The target was a cysteine desulfurase from Aerococcus, possibly a single domain of it.

Target sequence: MAYPKTAKLPGGAKVYQLHPDCKKYSLRDYHFAETKSGNFQYDQEVKPDFASARSVRLKITVDKELTGLKMNVTNQKGLKTVNVFKSDGMADFVEALDFILADMEKYQIIQVVSD

Starting nanobody (VHH) sequence, with each chain numbered sequentially: EVQLLESGGGEVQPGGSLRLSCAASGFTLSSYFMSWYRQAPGKQREWVSTISLGGGTFYAESVKGRFTISRDNAKNTLYLQMSSLRAEDTAVYYCAASKSLWGLSPSGSSSGNNYWGQGTLVTVKP

Predicted complex (target, then binder):
Amino acid sequence: MAYPKTAKLPGGAKVYQLHPDCKKYSLRDYHFAETKSGNFQYDQEVKPDFASARSVRLKITVDKELTGLKMNVTNQKGLKTVNVFKSDGMADFVEALDFILADMEKYQIIQVVSD
Amino acid sequence: EVQLLESGGGEVQPGGSLRLSCAASGFTLSSYFMSWYRQAPGKQREWVSTISLGGGTFYAESVKGRFTISRDNAKNTLYLQMSSLRAEDTAVYYCAASKSLWGLSPSGSSSGNNYWGQGTLVTVKP
Repeated sequence: MAYPKTAKLPGGAKVYQLHPDCKKYSLRDYHFAETKSGNFQYDQEVKPDFASARSVRLKITVDKELTGLKMNVTNQKGLKTVNVFKSDGMADFVEALDFILADMEKYQIIQVVSD
Repeated sequence: EVQLLESGGGEVQPGGSLRLSCAASGFTLSSYFMSWYRQAPGKQREWVSTISLGGGTFYAESVKGRFTISRDNAKNTLYLQMSSLRAEDTAVYYCAASKSLWGLSPSGSSSGNNYWGQGTLVTVKP
């Protein structure tokens, strides 16, 4: 029933928890979609720049009682986990993902508790 | 009915300044990644600047230090302060909203999660 209290991106060093002030309306405003079970799911394409044909998907799921979260990065089709922290050609994805996650922190969705 | 309405474009001399405005209606602009894009005749639309839901900003290299993106949440309005304008800044400037960073299409097509304004022309005289 409960999701893990902490999560990290595949291969990432930063550890996240839900922000203590995270509310259901904050999740909805940040475009998390409410599932039939009442959980909240963020699932958005992330490109390294506007014109890129390359993308990954950032997926974050929060349980309905706002106790925990899960995080993943997948390929464009959403089927296969991607580790953007491997060298060669993915640093621009790391930068874009870091920006979005830091923005979620400013919006009080998540917080860094360890890196 | 979502609308984005740009204004503030016009003619300006090199080195001059303009402030563009984008009034949003039908949604709360602070709940989106809000961006400015521009398109010169015969060229692809290019990204200029973005302000995130949390208020973080970033800029294309060609405009860093000269352009400042900002928003006024009470007026539901996005701004682009442009200074030190150059001839190569001549373009139609578009306001855009997206639920995600870089979620917009280069073609300017709207989708269910993305909105574009009609544009405002900025001309920097030679």

All structures, gains, losses and ties described here were computed, not measured.

## Variant 1: Trp102Ala

Trp102, in the binder's CDR3, lay against the target loop running from Lys47 to Phe50. With alanine there, the variant came out far behind the starting design in the prediction and had no reliable binding pose. A methyl group probably could not cover the surface that the large ring had covered.

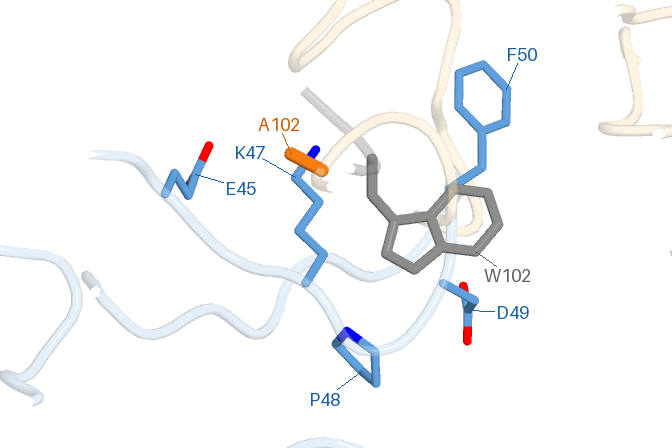
Trp102Ala laid onto the earlier pose near target Lys47 to Phe50, with the old side chain gray, the new one orange and target residues blue. Throughout, dashed lines are the polar contacts of just the one model drawn; the text follows the consensus of the predictions, so the two can differ.

## Variant 2: Ser52Phe

Ser52 in CDR2 formed a hydrogen bond to Asp103 on a target helix. The prediction put the phenylalanine variant behind the starting design. The ring met target Ile100 and Asp103, and the backbones of binder Gly55 and Gly56 gained hydrogen bonds to Asp103. However, the serine's bond was gone, and binder Tyr32, Ser100 and Leu101 lost contact with target His31, Gln44 and Phe99, respectively. The added bulk may have shifted the whole binder.

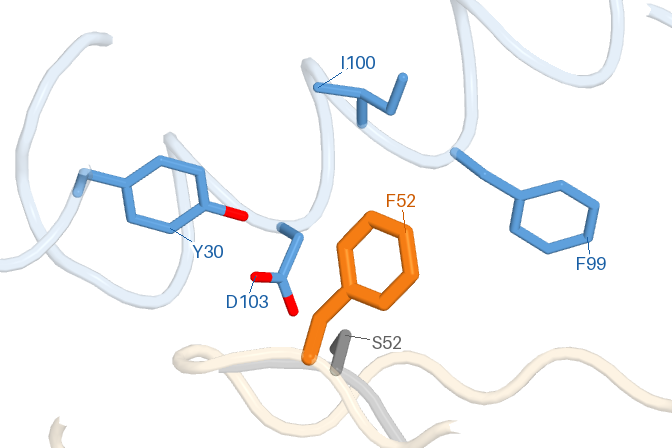
Ser52Phe with target Tyr30, Phe99, Ile100 and Asp103.

## Variant 3: Phe33Pro

Phe33 in CDR1 only grazed target Tyr30 and Asp103. Proline left the variant far behind the starting design in the prediction, with no dependable pose. Such light contacts did not explain the loss, but proline may have distorted the backbone, or the ring may have been supporting neighbouring binder loops.

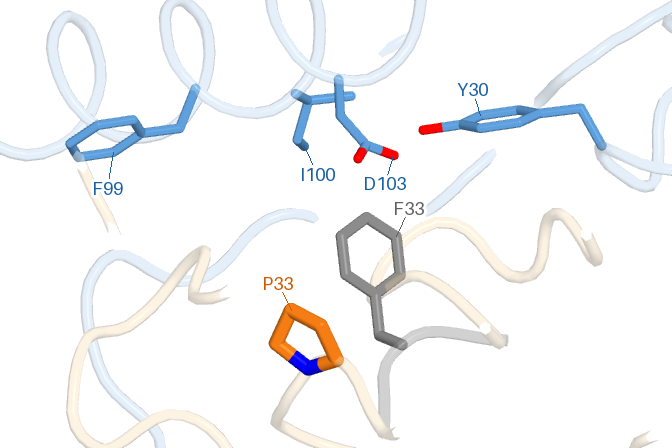
Phe33Pro near target Tyr30, Phe99, Ile100 and Asp103.

## Variant 4: Pro106Arg

The binder's Pro106, in CDR3, rested against target Phe50. The arginine variant came out far behind the starting design and could not be placed on the target with confidence. Losing proline's rigidity may have loosened CDR3, and a long, charged side chain may have fitted poorly beside the aromatic ring.

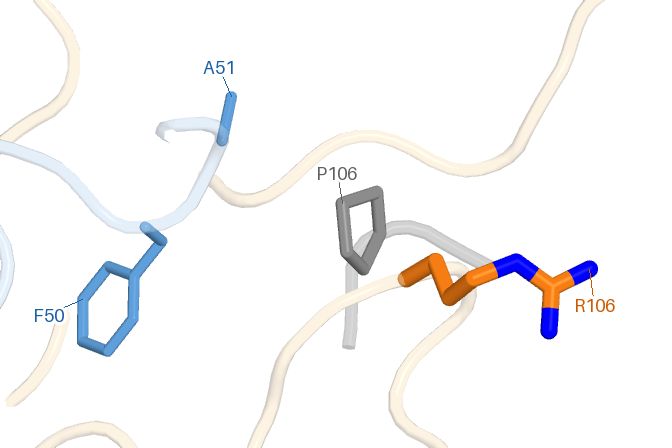
Pro106Arg beside target Phe50 and Ala51.

## Variant 5: Leu53Tyr

Leu53 in CDR2 touched Tyr30 and Tyr107, both on target helices. In the prediction, tyrosine fell far behind the original leucine, and no trustworthy pose emerged. The space by those target rings probably suited a compact aliphatic group better than a longer, rigid ring with a polar tip.

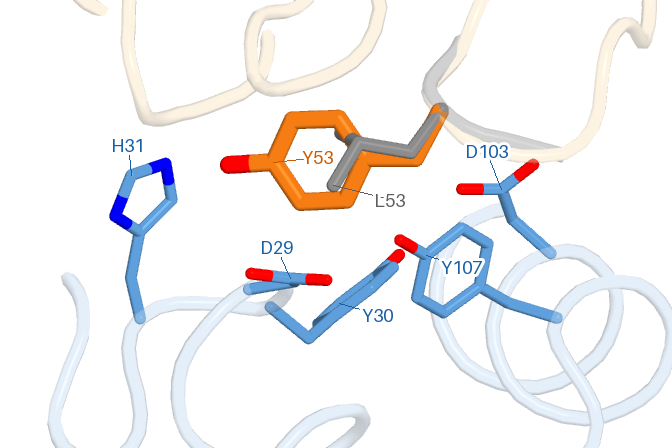
Leu53Tyr among target Asp29, Tyr30, His31, Asp103 and Tyr107.

## Variant 6: Tyr32Gln/Phe33Tyr

In CDR1, Tyr32 leaned on target His31, while Phe33 brushed target Tyr30 and Asp103. Changing both put the variant far behind the starting design, without a reliable predicted pose. Either the lost ring at 32 or the added hydroxyl at 33 could have been responsible, as neither change was tried alone.

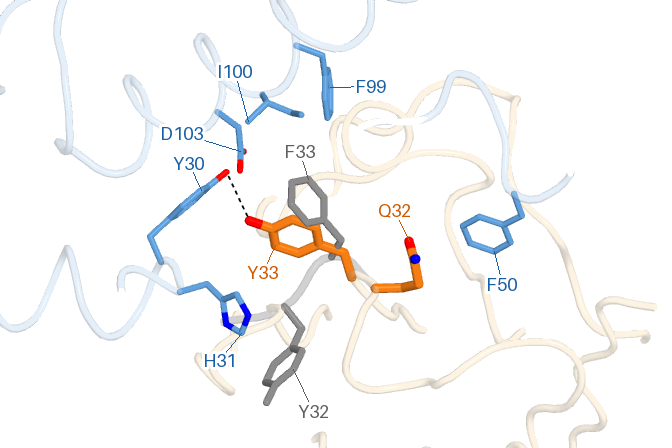
Tyr32Gln/Phe33Tyr with target residues including Tyr30, His31, Phe99 and Asp103.

## Variant 7: Gly54Arg

Gly54 in CDR2 used its backbone to hydrogen-bond to target Asp103. Arginine here came out far behind the starting design in the prediction, and its pose was uncertain. Although the aspartate offered an opposite charge, target Lys106 was also nearby and may have repelled the new side chain.

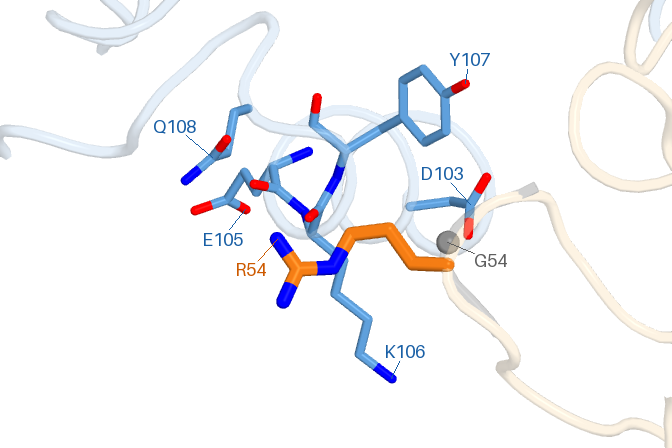
Gly54Arg laid onto the earlier pose, near target Asp103, Glu105, Lys106, Tyr107 and Gln108.

## Variant 8: Phe58Ile

Phe58 in CDR2 sat against Phe99 on a target helix. The isoleucine variant came out ahead of the starting design in the prediction and became the best design so far. Ile58 touched the same residue, so the contacts alone did not explain the gain. A smaller, branched hydrophobic group may have fitted the target ring more comfortably. The change was carried forward.

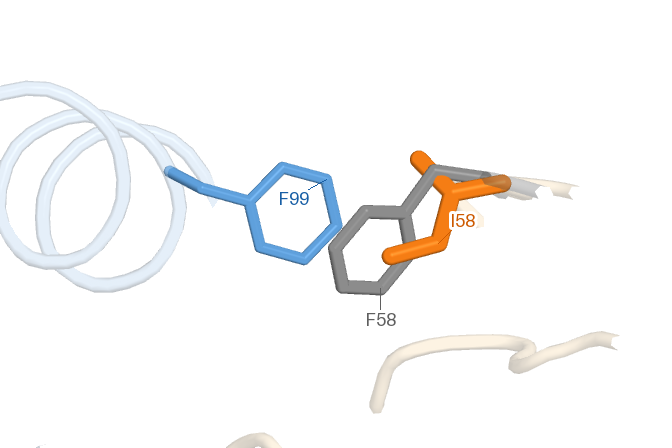
Phe58Ile beside target Phe99.

## Variant 9: Ser52Gln

In the Ile58 design, binder Ser52 touched target Phe99 and Asp103 and still hydrogen-bonded to the latter. Glutamine sent the variant far behind the best design so far, leaving no convincing predicted pose. Its amide could also donate hydrogen bonds, but the side chain was probably too long for this close approach.

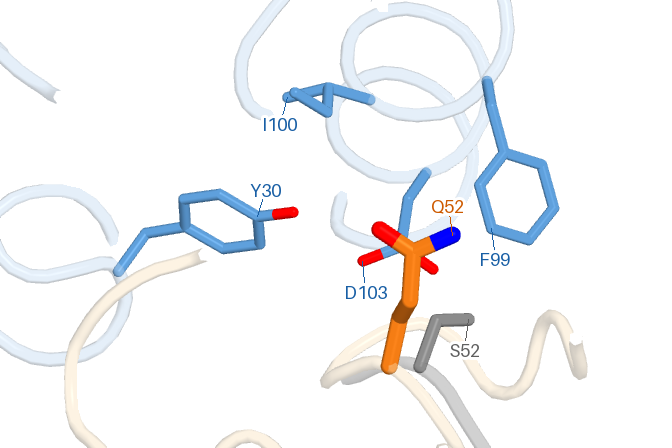
Ser52Gln with target Tyr30, Phe99, Ile100 and Asp103.

## Variant 10: Ser31Tyr/Trp102Phe

Ser31 in CDR1 made a backbone hydrogen bond to target His31, and Trp102 in CDR3 now lay on target Pro48, Asp49 and Phe50. Together, the changes came out ahead in the prediction, and both were kept in the new best design so far.

Tyr31 preserved the backbone bond and added contact with target Asp29, while Phe102 settled against target Lys47, Pro48 and Asp49. The tyrosine may have extended the interface while the smaller ring still covered the loop, but the gain could not be assigned to either change alone.

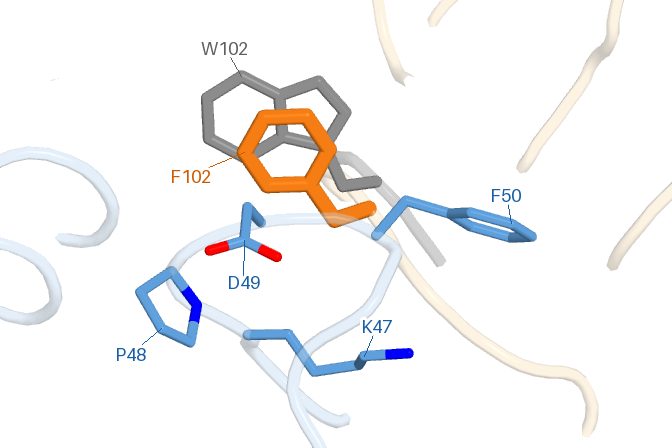
Trp102Phe against target Lys47, Pro48, Asp49 and Phe50.

## Variant 11: Ile58Phe

This change restored the original residue at binder position 58, where isoleucine contacted target Phe99. The prediction placed it behind the best design so far. Phenylalanine still reached Phe99, but binder Leu53 lost the backbone hydrogen bond it had by then formed with target Asp103. The larger ring may have nudged CDR2 away from its preferred position.

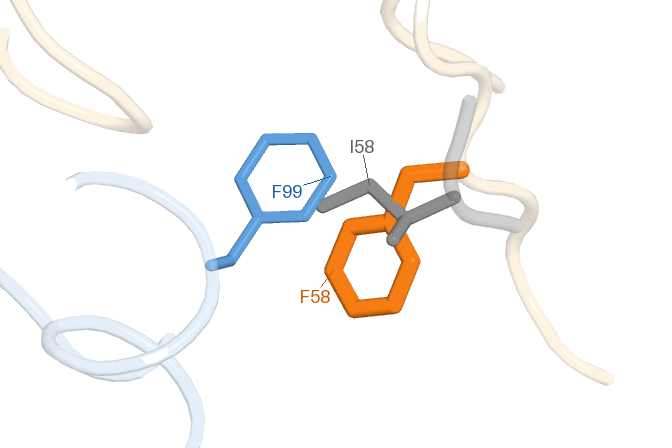
Ile58Phe next to target Phe99.

## Variant 12: Ile58Glu

Binder Ile58 offered a nonpolar surface to target Phe99. With glutamate in its place, the variant came out behind the best design so far in the prediction. The contact with Phe99 persisted, which suggested that the difference lay in its chemistry: a carboxylate was likely costly to shield from water against a hydrophobic ring.

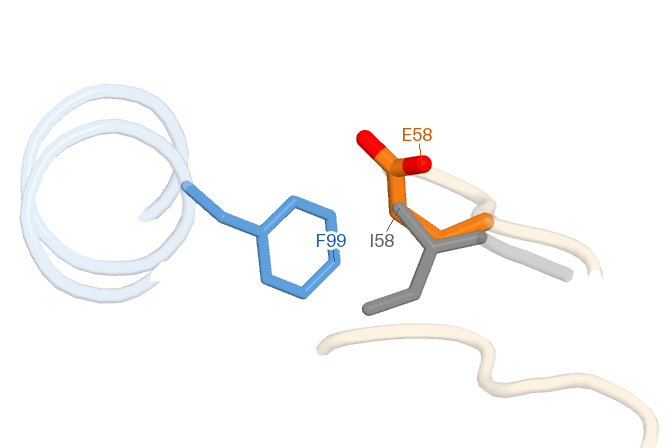
Ile58Glu next to target Phe99.

## Variant 13: Ser52Ile

Binder Ser52 lay against target Phe99 and hydrogen-bonded to Asp103. The isoleucine variant finished far behind the best design so far in the prediction. It touched both residues but could not make the serine's bond. Binder Leu53 also lost its backbone bond to Asp103, and binder Leu101 lost contact with target Ala96. Branching close to the backbone may have pushed the binder off the helix.

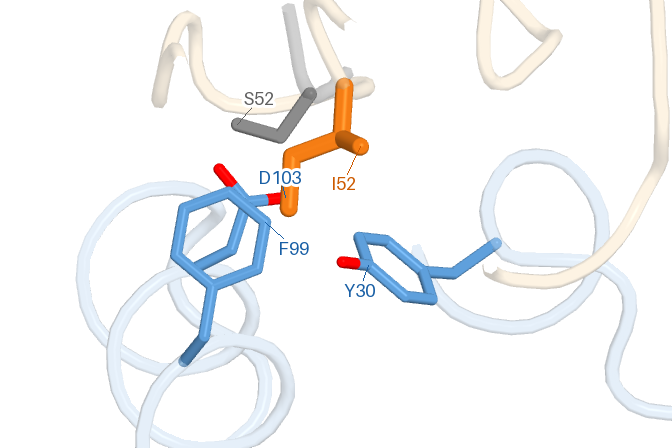
Ser52Ile with target Tyr30, Phe99 and Asp103.

## Variant 14: Ser52Leu

Leucine replaced the same serine, the neighbour of target Phe99 and hydrogen-bond partner of Asp103. It came out behind the best design so far in the prediction. Leu52 touched both residues without the side-chain bond, binder Phe33 gained contact with target Tyr30, and the backbones of binder Gly55 and Gly56 bonded to Asp103. Those backbone bonds had also appeared with Ser52Phe and may have partly offset the missing hydroxyl in both variants.

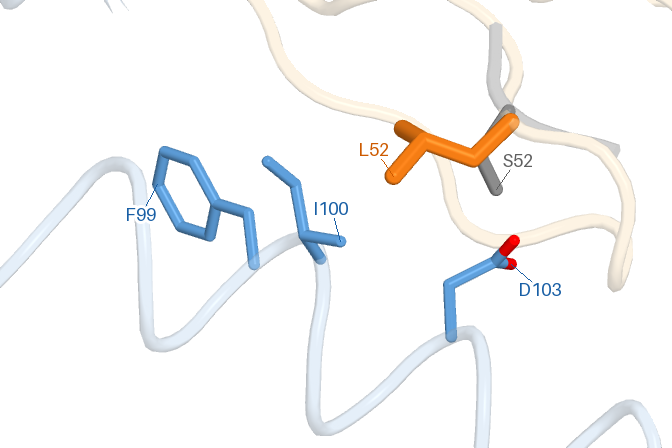
Ser52Leu with target Phe99, Ile100 and Asp103.

## Variant 15: Gly54Tyr

Binder Gly54 engaged target Asp103 through a backbone hydrogen bond. The tyrosine variant came out about level with the best design so far in the prediction and was not kept. It retained the bond and added contacts with target Lys106 and Tyr107. There was evidently room for a large side chain, though the cost of accommodating it may have cancelled the benefit.

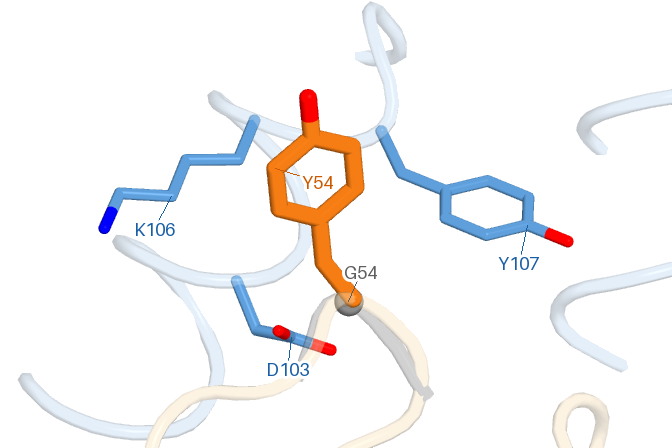
Gly54Tyr near target Asp103, Lys106 and Tyr107.

## Variant 16: Leu101Gln

Leu101 in CDR3 covered a hydrophobic patch formed by target Ala96, Phe99 and Ile100. The prediction put glutamine far behind the best design so far. Only the Phe99 contact survived, probably because a polar amide, despite its similar size, was a poor match for this nonpolar face of the helix.

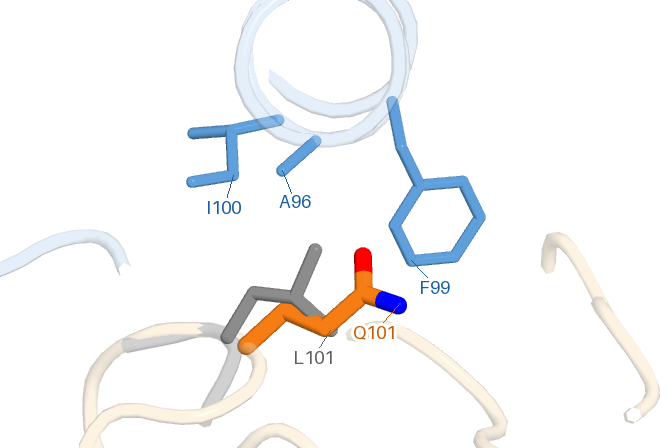
Leu101Gln with target Ala96, Phe99 and Ile100.

## Variant 17: Phe33Leu

In the best design so far, binder Phe33 contacted target Phe99. Leucine came out far behind in the prediction and gave no dependable pose. Hydrophobicity alone seemed insufficient here. Together with the proline result, this suggested that the ring's size and flat shape helped to organize the binding surface.

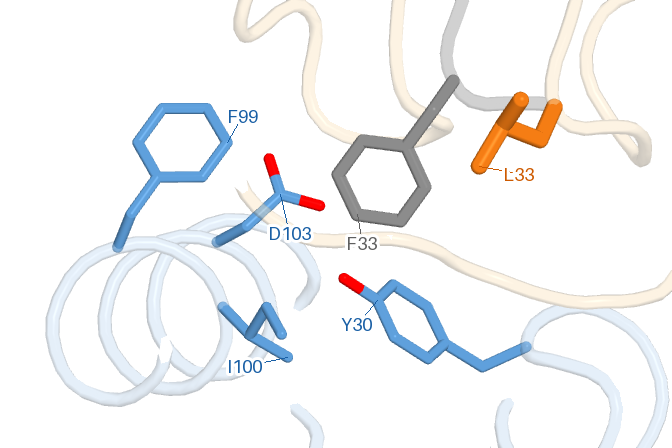
Phe33Leu near target Tyr30, Phe99, Ile100 and Asp103.

## Variant 18: Gly54Ala

Binder Gly54 contributed its backbone hydrogen bond to target Asp103. Alanine came out ahead of the best design so far in the prediction and was kept. The bond remained, and Ala54 also nestled against target Asp103, Lys106 and Tyr107. A methyl group probably gained this contact without tyrosine's bulk or arginine's charge.

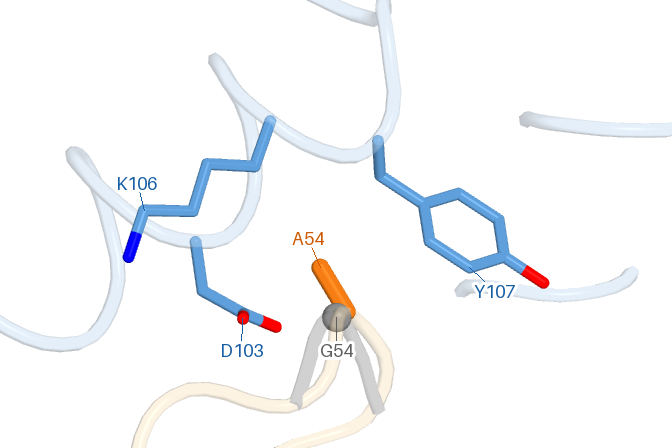
Gly54Ala near target Asp103, Lys106 and Tyr107.

## The final design and what the predictions favored

The best design overall carried Ser31Tyr/Gly54Ala/Phe58Ile/Trp102Phe. It came out far ahead of the starting design in the prediction, with a confidently modelled interface.

Final sequence: EVQLLESGGGEVQPGGSLRLSCAASGFTLSYYFMSWYRQAPGKQREWVSTISLAGGTIYAESVKGRFTISRDNAKNTLYLQMSSLRAEDTAVYYCAASKSLFGLSPSGSSSGNNYWGQGTLVTVKP

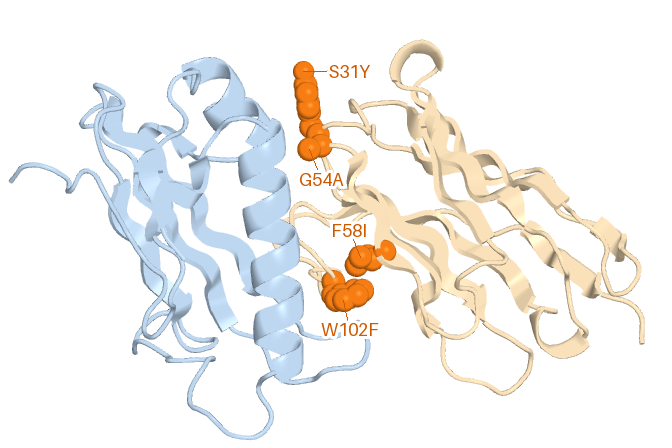
The final complex, with the target pale blue, the binder pale orange and the side chains that differ from the start as orange spheres.

Around target Asp103, the predictions favored a compact CDR2 that offered hydrogen bonds from Ser52 and the backbones of residues 53 and 54. Serine came out ahead of every replacement tried at 52. Leucine was preferred to tyrosine at 53, against target Tyr30 and Tyr107, and alanine did best at 54, beside target Lys106 and Tyr107.

On the helical patch around target Phe99, they favored nonpolar binder residues of particular shapes: phenylalanine at 33, isoleucine at 58 and leucine at 101. The target loop from Lys47 to Phe50 appeared to need an aromatic ring at binder position 102, with binder Tyr37, Leu104 and Trp116 also gathered around Phe50. Near target Asp29 and His31, the final design used Tyr31, Tyr32 and Lys99, although the separate value of each was not established.

The predictions argued against larger residues at binder positions 52 and 53, arginine at 54 or in place of Pro106, polar or charged groups at 58 and 101, replacing Phe33, and removing the ring at 102.